The target is an FAD linked oxidase N-terminal domain-containing protein from a marine sediment metagenome.

Target sequence, possibly a single domain: MSGIKVTLHRIPNDEVLPIIRVFEQANYWEFLVNSAKTTNLRIVGGGTGYNLLAEFAADAVESVEFI

Starting nanobody, numbered sequentially rather than by an antibody scheme: QVQLQESGGGLVQAGGSLRLSCAASGNIFNVKIMGWYRQAPGKERELVASIFVGGLTSYADSVKGRFTISRDNAKNTVYLQMNSLKPEDTAVYYCAAIEFDYGIVRPGEEEFVDYWGQGTQVTVSS

Predicted complex (target, then binder):
């Protein structure tokens, strides 16, 4: 159940490898649309209370998955 | 109101493939996430795959590497390509759509789903 991998988009026509971020203590993800109408992907860890581990612009993310 | 119409279910041998389709119609302006849930007999409905309007995808661990979700924005249709099917994939598959304009949404929690399709049966025989 633990562990989330985030794969970020590569820039078109750029040979740089995709950026992969792994959050082994992550418990779930969620989307937030803020007041400026931009959407973020939030990676949330376990434990009591809200434990934000990372936040990405959703349009920069190719995929999110449990590992 | 949004209407979701699934198709593509059926009976298939283990190791086979199926492709599910879900066409969305109606007032779809705020539909930002579409996806597939499934419910096996005696079990709770679970998220299988989802796709965000910007292309971001997610998959349940049990289907990763075997299933692919995709979206045709011109047709407002999402697809689930299901390969290497197993008997445990047997379930009713539901198309789901989530509207949001502001706030937090967790696609893995079915209470966030705003619209459901009627369901299409997938049966995988051994």
């Amino acid at each position: 159940m633990s562990g989330i991998k985030v794969t970020l988009h590569r820039i078109p026509n750029d040979e740089v490898l995709p950026i992969i971020r792994v959050f082994e203590q992550a418990n779930y993800w969620e989307f937030l649309v803020n007041s400026a109408k931009t959407t973020n992907l939030r990676i949330v860890g376990g434990g009591t209370g809200y434990n934000l581990l990372a936040e990405f612009a959703a349009d920069a993310v190719e995929s999110v998955e449990f590992i | 109101q949004v209407q979701l119409q699934e198709s593509g279910g059926g009976l298939v041998q283990a190791g086979g493939s199926l492709r599910l389709s879900c066409a969305a119609s109606g007032n779809i302006f705020n539909v930002k996430i579409m996806g597939w849930y499934r419910q096996a007999p005696g079990k709770e409905r679970e998220l299988v795959a989802s796709i965000f309007v910007g292309g971001l995808t997610s998959y349940a661990d049990s289907v990763k590497g075997r299933f692919t979700i995709s979206r045709d924005n011109a047709k407002n249709t999402v697809y689930l390509q299901m390969n290497s099917l197993k008997p445990e994939d047997t379930a009713v598959y539901y198309c789901a759509a989530i509207e949001f304009d502001y706030g937090i949404v967790r696609p893995g929690e079915e209470e966030f789903v705003d619209y459901w399709g009627q369901g299409t049966q997938v049966t995988v025989s051994s």

Every structure and binding effect described here is a computational prediction, not a measurement.

## Variant 1: S58Y+I104W

We began with two of the nanobody's binding loops. Ser58 in CDR2 lay against the target's Trp29 and Val64, and Ile104 in CDR3 against its Glu30 and Leu32. Making both aromatic was predicted to impair binding, and the starting design stayed. The variant could not be placed reliably, so its contacts offered no explanation, and neither mutation could be blamed individually.

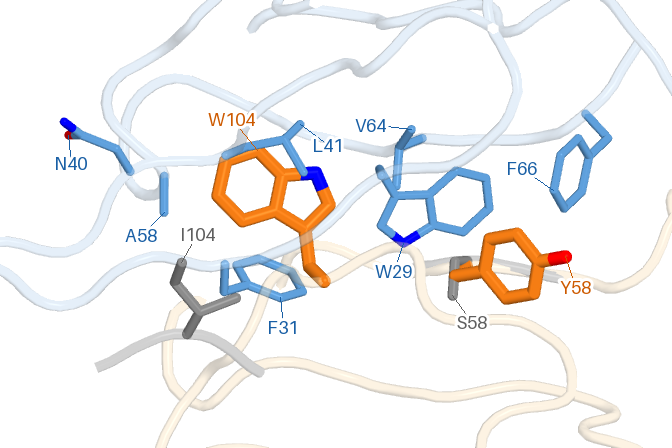
S58Y+I104W laid onto the earlier pose near target Trp29, Phe31, Val64 and Phe66, with old side chains gray, new ones orange and target residues blue. Each close-up shows one of several predicted models, with close polar atoms joined by dashes; the text counts only contacts that most of the models share.

## Variant 2: F100L+E109D

Both mutations fell in CDR3, where Phe100 touched the target's Val33 and Glu109 had no lasting contact. The predicted effect was neutral, and the pair was not kept. Leu100 still met Val33, while Asp109 remained unengaged. Elsewhere, binder Lys64 gained a salt bridge to target Glu65, and binder Val105 a contact with target Phe31. A smaller hydrophobic side chain apparently sufficed at position 100.

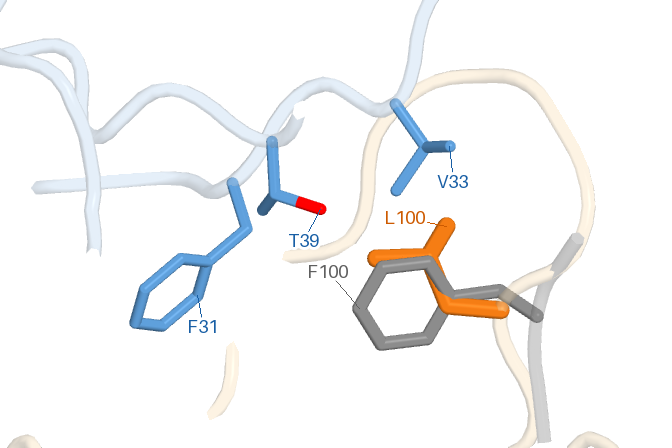
F100L beside target Phe31, Val33 and Thr39.

## Variant 3: F52I+S58D

In CDR2, Phe52 rested on the target's Phe31, Thr39 and Ala58, and Ser58 on its Trp29 and Val64. With isoleucine and aspartate in their places, the modelled interface deteriorated. No dependable pose emerged. Losing a broad ring or putting a charge beside hydrophobic residues could each have been costly.

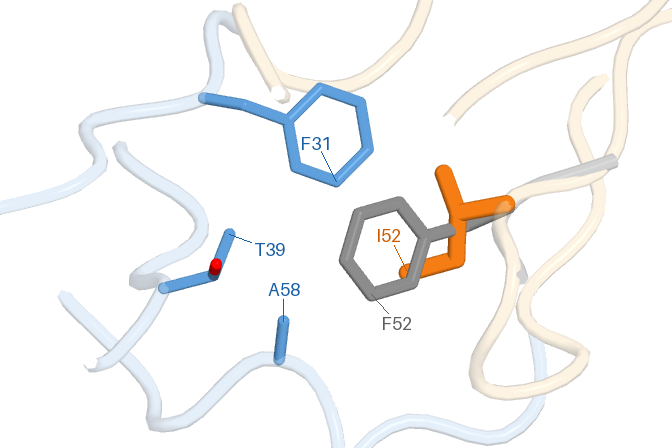
F52I laid onto the earlier pose near target Phe31, Thr39 and Ala58.

## Variant 4: F100Y+V105A

This pair added a hydroxyl to Phe100, which touched target Val33, and trimmed Val105, whose backbone hydrogen-bonded to that of target Phe31. The predicted effect was negative, and the binding geometry became uncertain. Alanine can make the same backbone bond, but it favors an extended strand less than valine does. That was one possible cause, and the new hydroxyl was another.

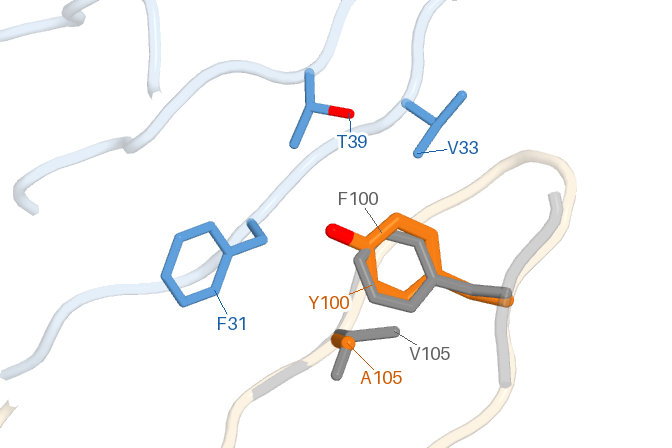
F100Y+V105A near target Phe31, Val33 and Thr39.

## Variant 5: S58A+R106F

Ser58 sat by the target's Trp29 and Val64. Arg106, in CDR3, leaned on its Tyr28 and Glu30 and formed a salt bridge with the glutamate. Replacing both was predicted to impair binding, so the starting design stood. The model settled on no trustworthy arrangement. Phenylalanine cannot form a salt bridge, which suggested a cause, though the alanine may have contributed.

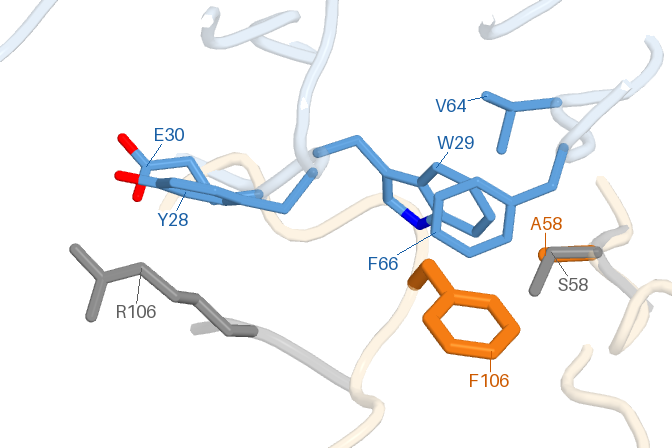
S58A+R106F laid onto the earlier pose near target Tyr28, Trp29, Glu30 and Val64.

## Variant 6: Y102E+G108R

Next came two charges in CDR3, replacing Tyr102, which touched target Asn34 and Ser35, and Gly108, which had no stable partner. The modelled interface improved, and this became the best design so far.

Glu102 kept the tyrosine's polar neighbors, while Arg108 reached the target's Trp29 and Phe66. Arginine's long chain and flat, charged tip suit aromatic rings, so this new contact plausibly helped, although neither mutation was tested alone. Other contacts shifted too. Binder Ser58 left Trp29 and hydrogen-bonded to the backbone of target Val64, and binder Lys64 formed a salt bridge with target Glu65. Binder Phe100 gained target Thr39, while binder Phe52 lost target Phe31.

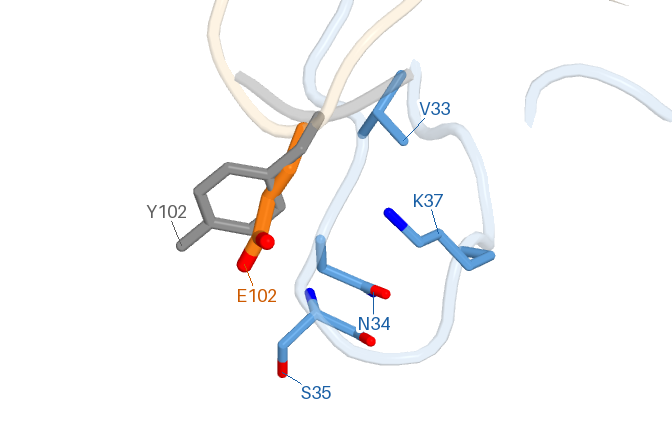
Y102E beside target Val33, Asn34, Ser35 and Lys37.

## Variant 7: S58T+F100W

On this new background, Ser58 touched and hydrogen-bonded to target Val64, and Phe100 contacted target Phe31, Val33 and Thr39. Enlarging both had a negative predicted effect, and they were dropped. Thr58 met Trp29 but gave up Val64 and the hydrogen bond, while Trp100 lost Thr39. Either loss might have mattered.

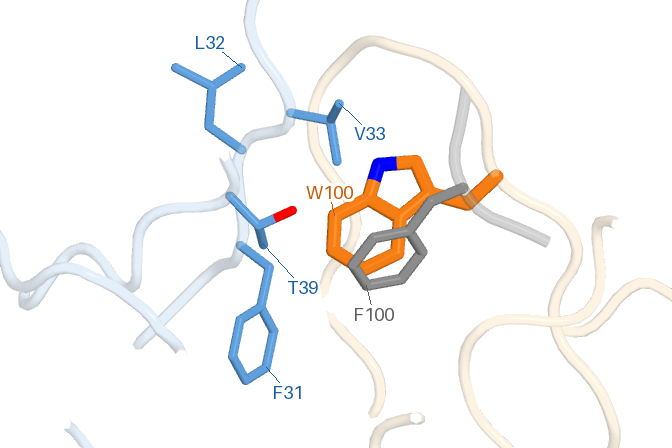
F100W among target Phe31, Leu32, Val33 and Thr39.

## Variant 8: Y59L

Tyr59 in CDR2 only grazed the target's Val64. Swapping it for leucine left predicted binding essentially unchanged, and the tyrosine was retained. Leu59 was just as peripheral, which suggested that this side chain contributed little to the interface.

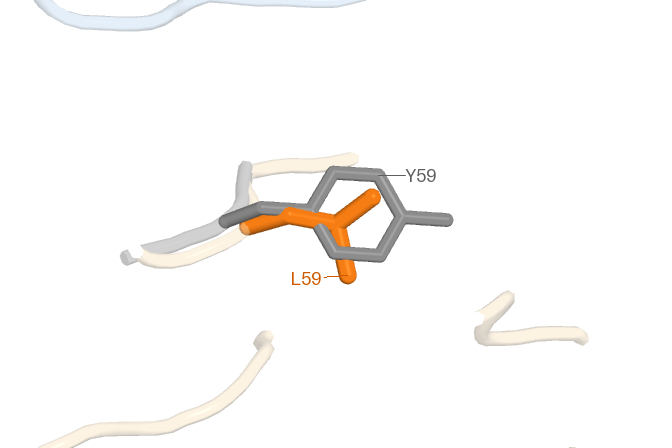
Y59L, with no target residue near enough to be drawn.

## Variant 9: G103D

Gly103 in CDR3 paired its backbone with that of target Val33. Aspartate here was predicted to impair binding severely, and it was discarded. No credible pose remained. Glycine can adopt backbone angles that other residues find difficult, and it needs almost no room, so the loop may have depended on it to lie close to the target's strand.

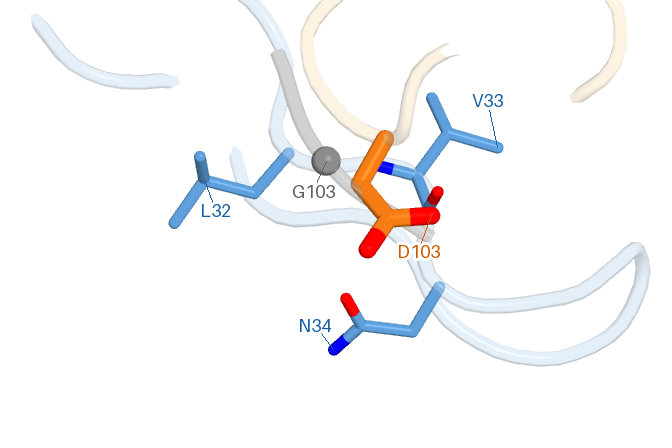
G103D next to target Leu32, Val33 and Asn34.

## Variant 10: P107L

Further along CDR3, Pro107 rested against target Phe31. With leucine there, the modelled interface deteriorated sharply, so proline stayed. The variant had no well-defined placement. Leucine is hydrophobic too, so the likelier loss was proline's compact ring, which restrains the backbone and fits well against an aromatic face.

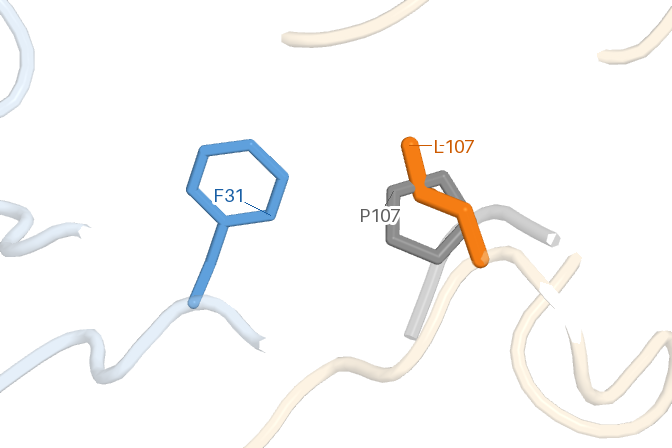
P107L beside target Phe31.

## Variant 11: S58G+D101M

Ser58 held its contact and hydrogen bond with target Val64, whereas Asp101 in CDR3 only brushed target Val33 in this background. The predicted effect of replacing both was negative, and neither was kept. Gly58 hardly reached the target's Trp29 or Val64, and Met101 remained marginal. Binder Tyr59 and Arg108 gained hydrogen bonds to the target's backbone, but Arg108 left Trp29 and binder Lys64 lost its salt bridge. Those losses may have outweighed the gains.

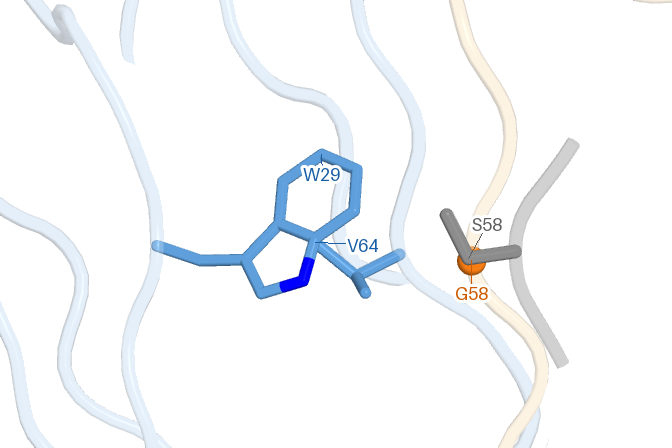
S58G near target Trp29 and Val64.

## Variant 12: T57G

Thr57 in CDR2 made backbone hydrogen bonds with the target's Glu62 and Val64, like one strand joining another. Removing its side chain was predicted to impair binding, so threonine remained. Gly57 preserved that pairing. However, neighboring Ser58 lost its hydrogen bond while regaining target Trp29, and binder Lys64 lost its salt bridge. Threonine favors strands, and flexible glycine probably held this segment less firmly.

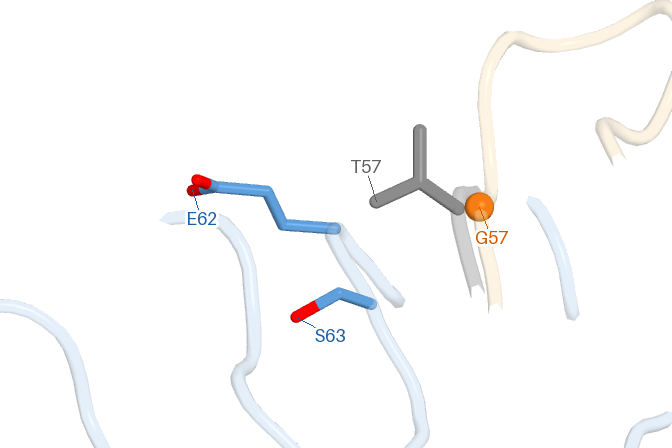
T57G alongside target Glu62 and Ser63.

## Variant 13: S58G

Here glycine alone replaced Ser58, the residue touching and hydrogen-bonding to target Val64. The modelled interface deteriorated, and the mutation was set aside. Gly58 made only glancing contact with the target's Trp29 and Val64. Binder Phe52, Leu56 and Tyr59 picked up interactions, but binder Lys64 lost both its salt bridge to target Glu65 and its hydrogen bond to the backbone of target Phe66. Position 58 seemed to need a side chain to support this end of the interface.

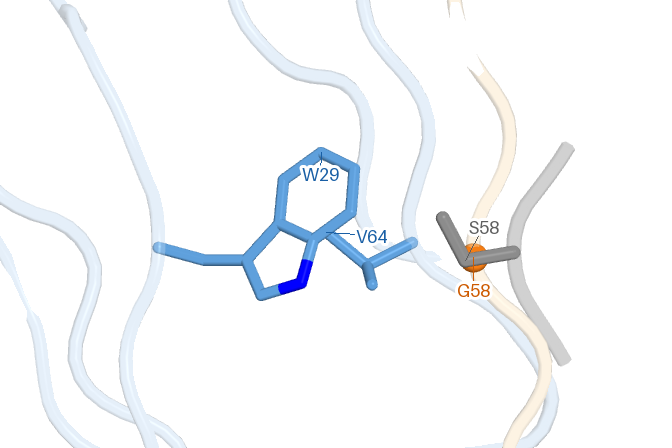
S58G, as a single mutation, by target Trp29 and Val64.

## Variant 14: S58Y

The same serine, with its contact and hydrogen bond to target Val64, was now changed to tyrosine. This was predicted to improve binding, and the variant became the best design so far.

Tyr58 gave up the hydrogen bond but spanned the target's Trp29, Val64 and Phe66. Binder Leu56 also gained target Leu41, and binder Pro107 gained Trp29. A broad ring probably covered this hydrophobic patch better than serine could. The same mutation had appeared in variant 1, which cast suspicion on I104W there, although the background had also changed.

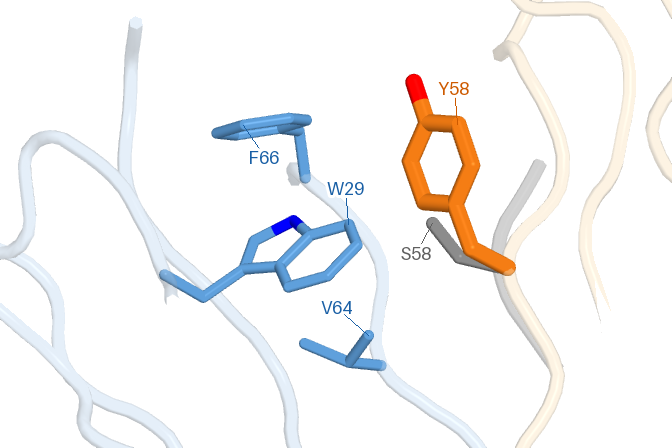
S58Y against target Trp29, Val64 and Phe66.

## Variant 15: Y58N+R108G

Tyr58 and Arg108 both contacted the target's Trp29 and Phe66, with the tyrosine also covering its Val64. Changing them to asparagine and glycine had a strongly negative predicted effect, and both originals were retained. Asn58 still touched Trp29 and Val64 but missed Phe66, and Gly108 made no lasting contact. The recent gains at binder Leu56 and Pro107 vanished too. Uncovering the aromatic patch from both sides was the likely cause.

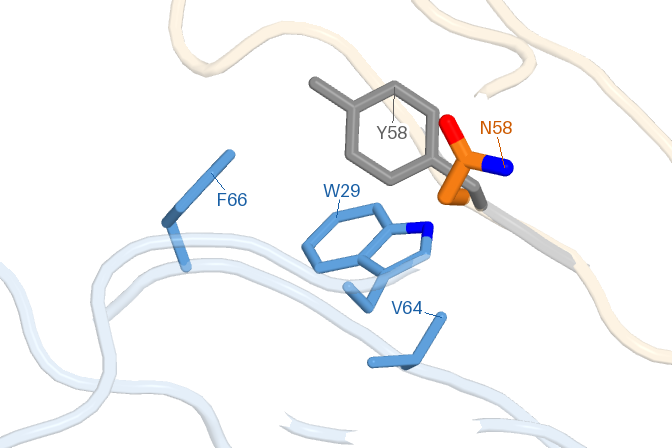
Y58N facing target Trp29, Val64 and Phe66.

## Variant 16: F52Y+F100L

Two binder phenylalanines changed together. Phe52 touched the target's Thr39 and Ala58, and Phe100 its Phe31, Val33 and Thr39. The predicted effect was positive, making this the best design so far.

Tyr52 kept both partners and added Phe31. Leu100 retained only Val33, and binder Ile104 lost target Leu32. Since F100L had been part of a neutral pair earlier, the tyrosine was a tempting explanation. But the smaller leucine might also have let that ring settle against Phe31, and no variant separated the two.

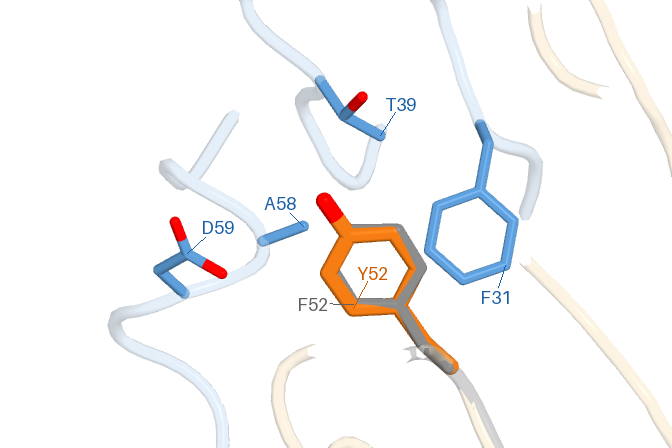
F52Y near target Phe31, Thr39, Ala58 and Asp59.

## Variant 17: T57Y+Y58L

Back in CDR2, Thr57 paired with the backbone of target Glu62 and Val64, while Tyr58 covered target Trp29, Val64 and Phe66. With tyrosine and leucine in these places, the modelled interface deteriorated greatly, and the pair was rejected. Tyr57 kept the pairing and added contacts with target Glu62 and Ser63. Leu58, however, fell short of Phe66, binder Lys64 lost its hydrogen bond to that residue, and binder Pro107 left Trp29. The new contacts apparently could not make up for poorer coverage of the aromatic patch, though either mutation may have been responsible.

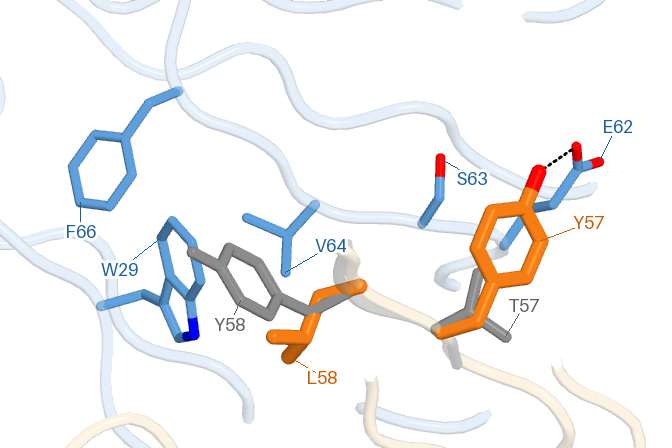
T57Y+Y58L along target Trp29, Glu62, Ser63, Val64 and Phe66.

## Variant 18: R106S+R108K

In CDR3, Arg106 touched target Tyr28 and formed a salt bridge with Glu30, while Arg108 lay against target Trp29 and Phe66. Replacing both arginines was predicted to impair binding heavily, so they stayed. Ser106 lost its predecessor's partners and merely skimmed Trp29. Lys108 kept the positive charge but contacted only Phe66. Both the missing salt bridge and the reduced aromatic contact probably counted.

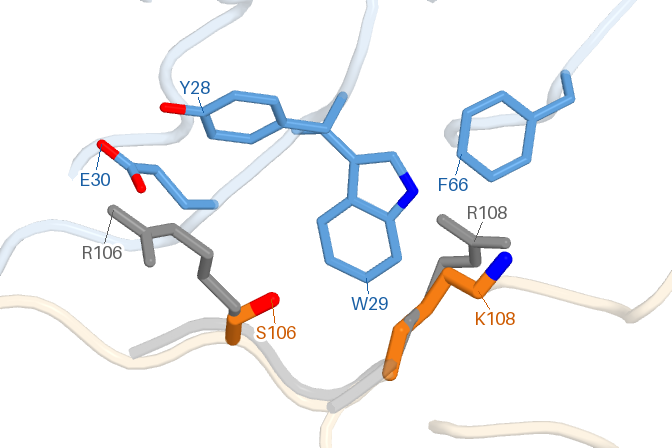
R106S+R108K near target Tyr28, Trp29, Glu30 and Phe66.

## Variant 19: R106G

This mutation removed only the Arg106 side chain, which had contacted target Tyr28 and paired with the charge of Glu30. The predicted effect was strongly negative, and glycine was not adopted. The complex could no longer be modelled with confidence. Added loop flexibility may have played a part, but phenylalanine and serine here had also accompanied predicted losses, pointing to the arginine's own interactions.

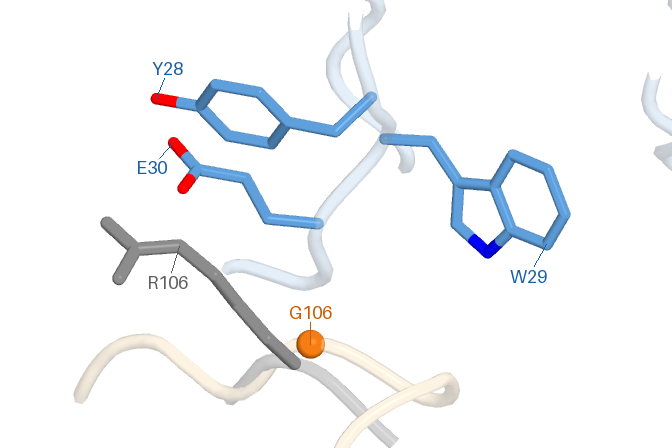
R106G beside target Tyr28, Trp29 and Glu30.

## What the target wants from a binder

The best design overall was variant 16, carrying F52Y+S58Y+F100L+Y102E+G108R. Its interface was modelled with confidence, and it was predicted to bind far better than the starting nanobody.

Final sequence: QVQLQESGGGLVQAGGSLRLSCAASGNIFNVKIMGWYRQAPGKERELVASIYVGGLTYYADSVKGRFTISRDNAKNTVYLQMNSLKPEDTAVYYCAAIELDEGIVRPREEEFVDYWGQGTQVTVSS

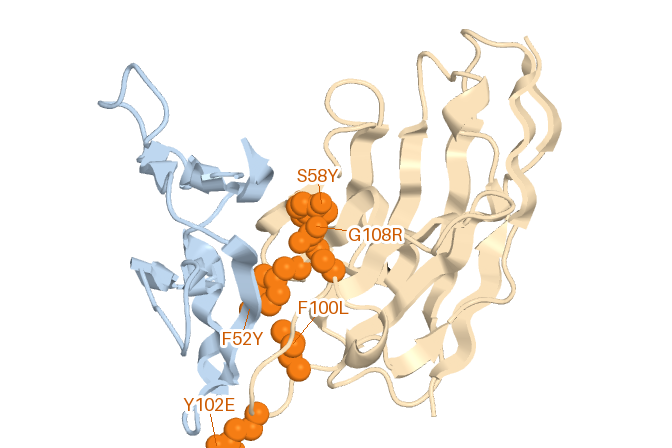
The final complex, with the target pale blue, the binder pale orange and side chains that differ from the start as orange spheres.

The predictions favored a binder that paired its backbone with the target's strands in two places. Binder Thr57 ran along target Glu62 and Val64, while binder Gly103 and Val105 met target Val33 and Phe31. Glycine suited position 103, and strand-favoring side chains appeared to suit 57 and 105.

They also favored covering the target's exposed hydrophobic residues. Around target Trp29, Val64 and Phe66, that meant a broad aromatic at binder position 58, supported by arginine at 108. Around target Phe31, it meant an aromatic at 52 and proline at 107, with binder Ile33 and Leu56 alongside. Leucine was enough at 100.

Among charged contacts, binder Arg106 with target Glu30 had the strongest support. The final model also paired binder Lys64 with target Glu65 and binder Asp101 with target Lys37, though neither was tested alone. Glutamate was accommodated at 102, and positions 59 and 109 seemed to matter little.

The predictions argued against glycine at 57 or 58, aspartate at 103, leucine at 107 and any of the tested replacements for Arg106. Tryptophan at 100 or 104 was also suspect, although each was seen only alongside another mutation.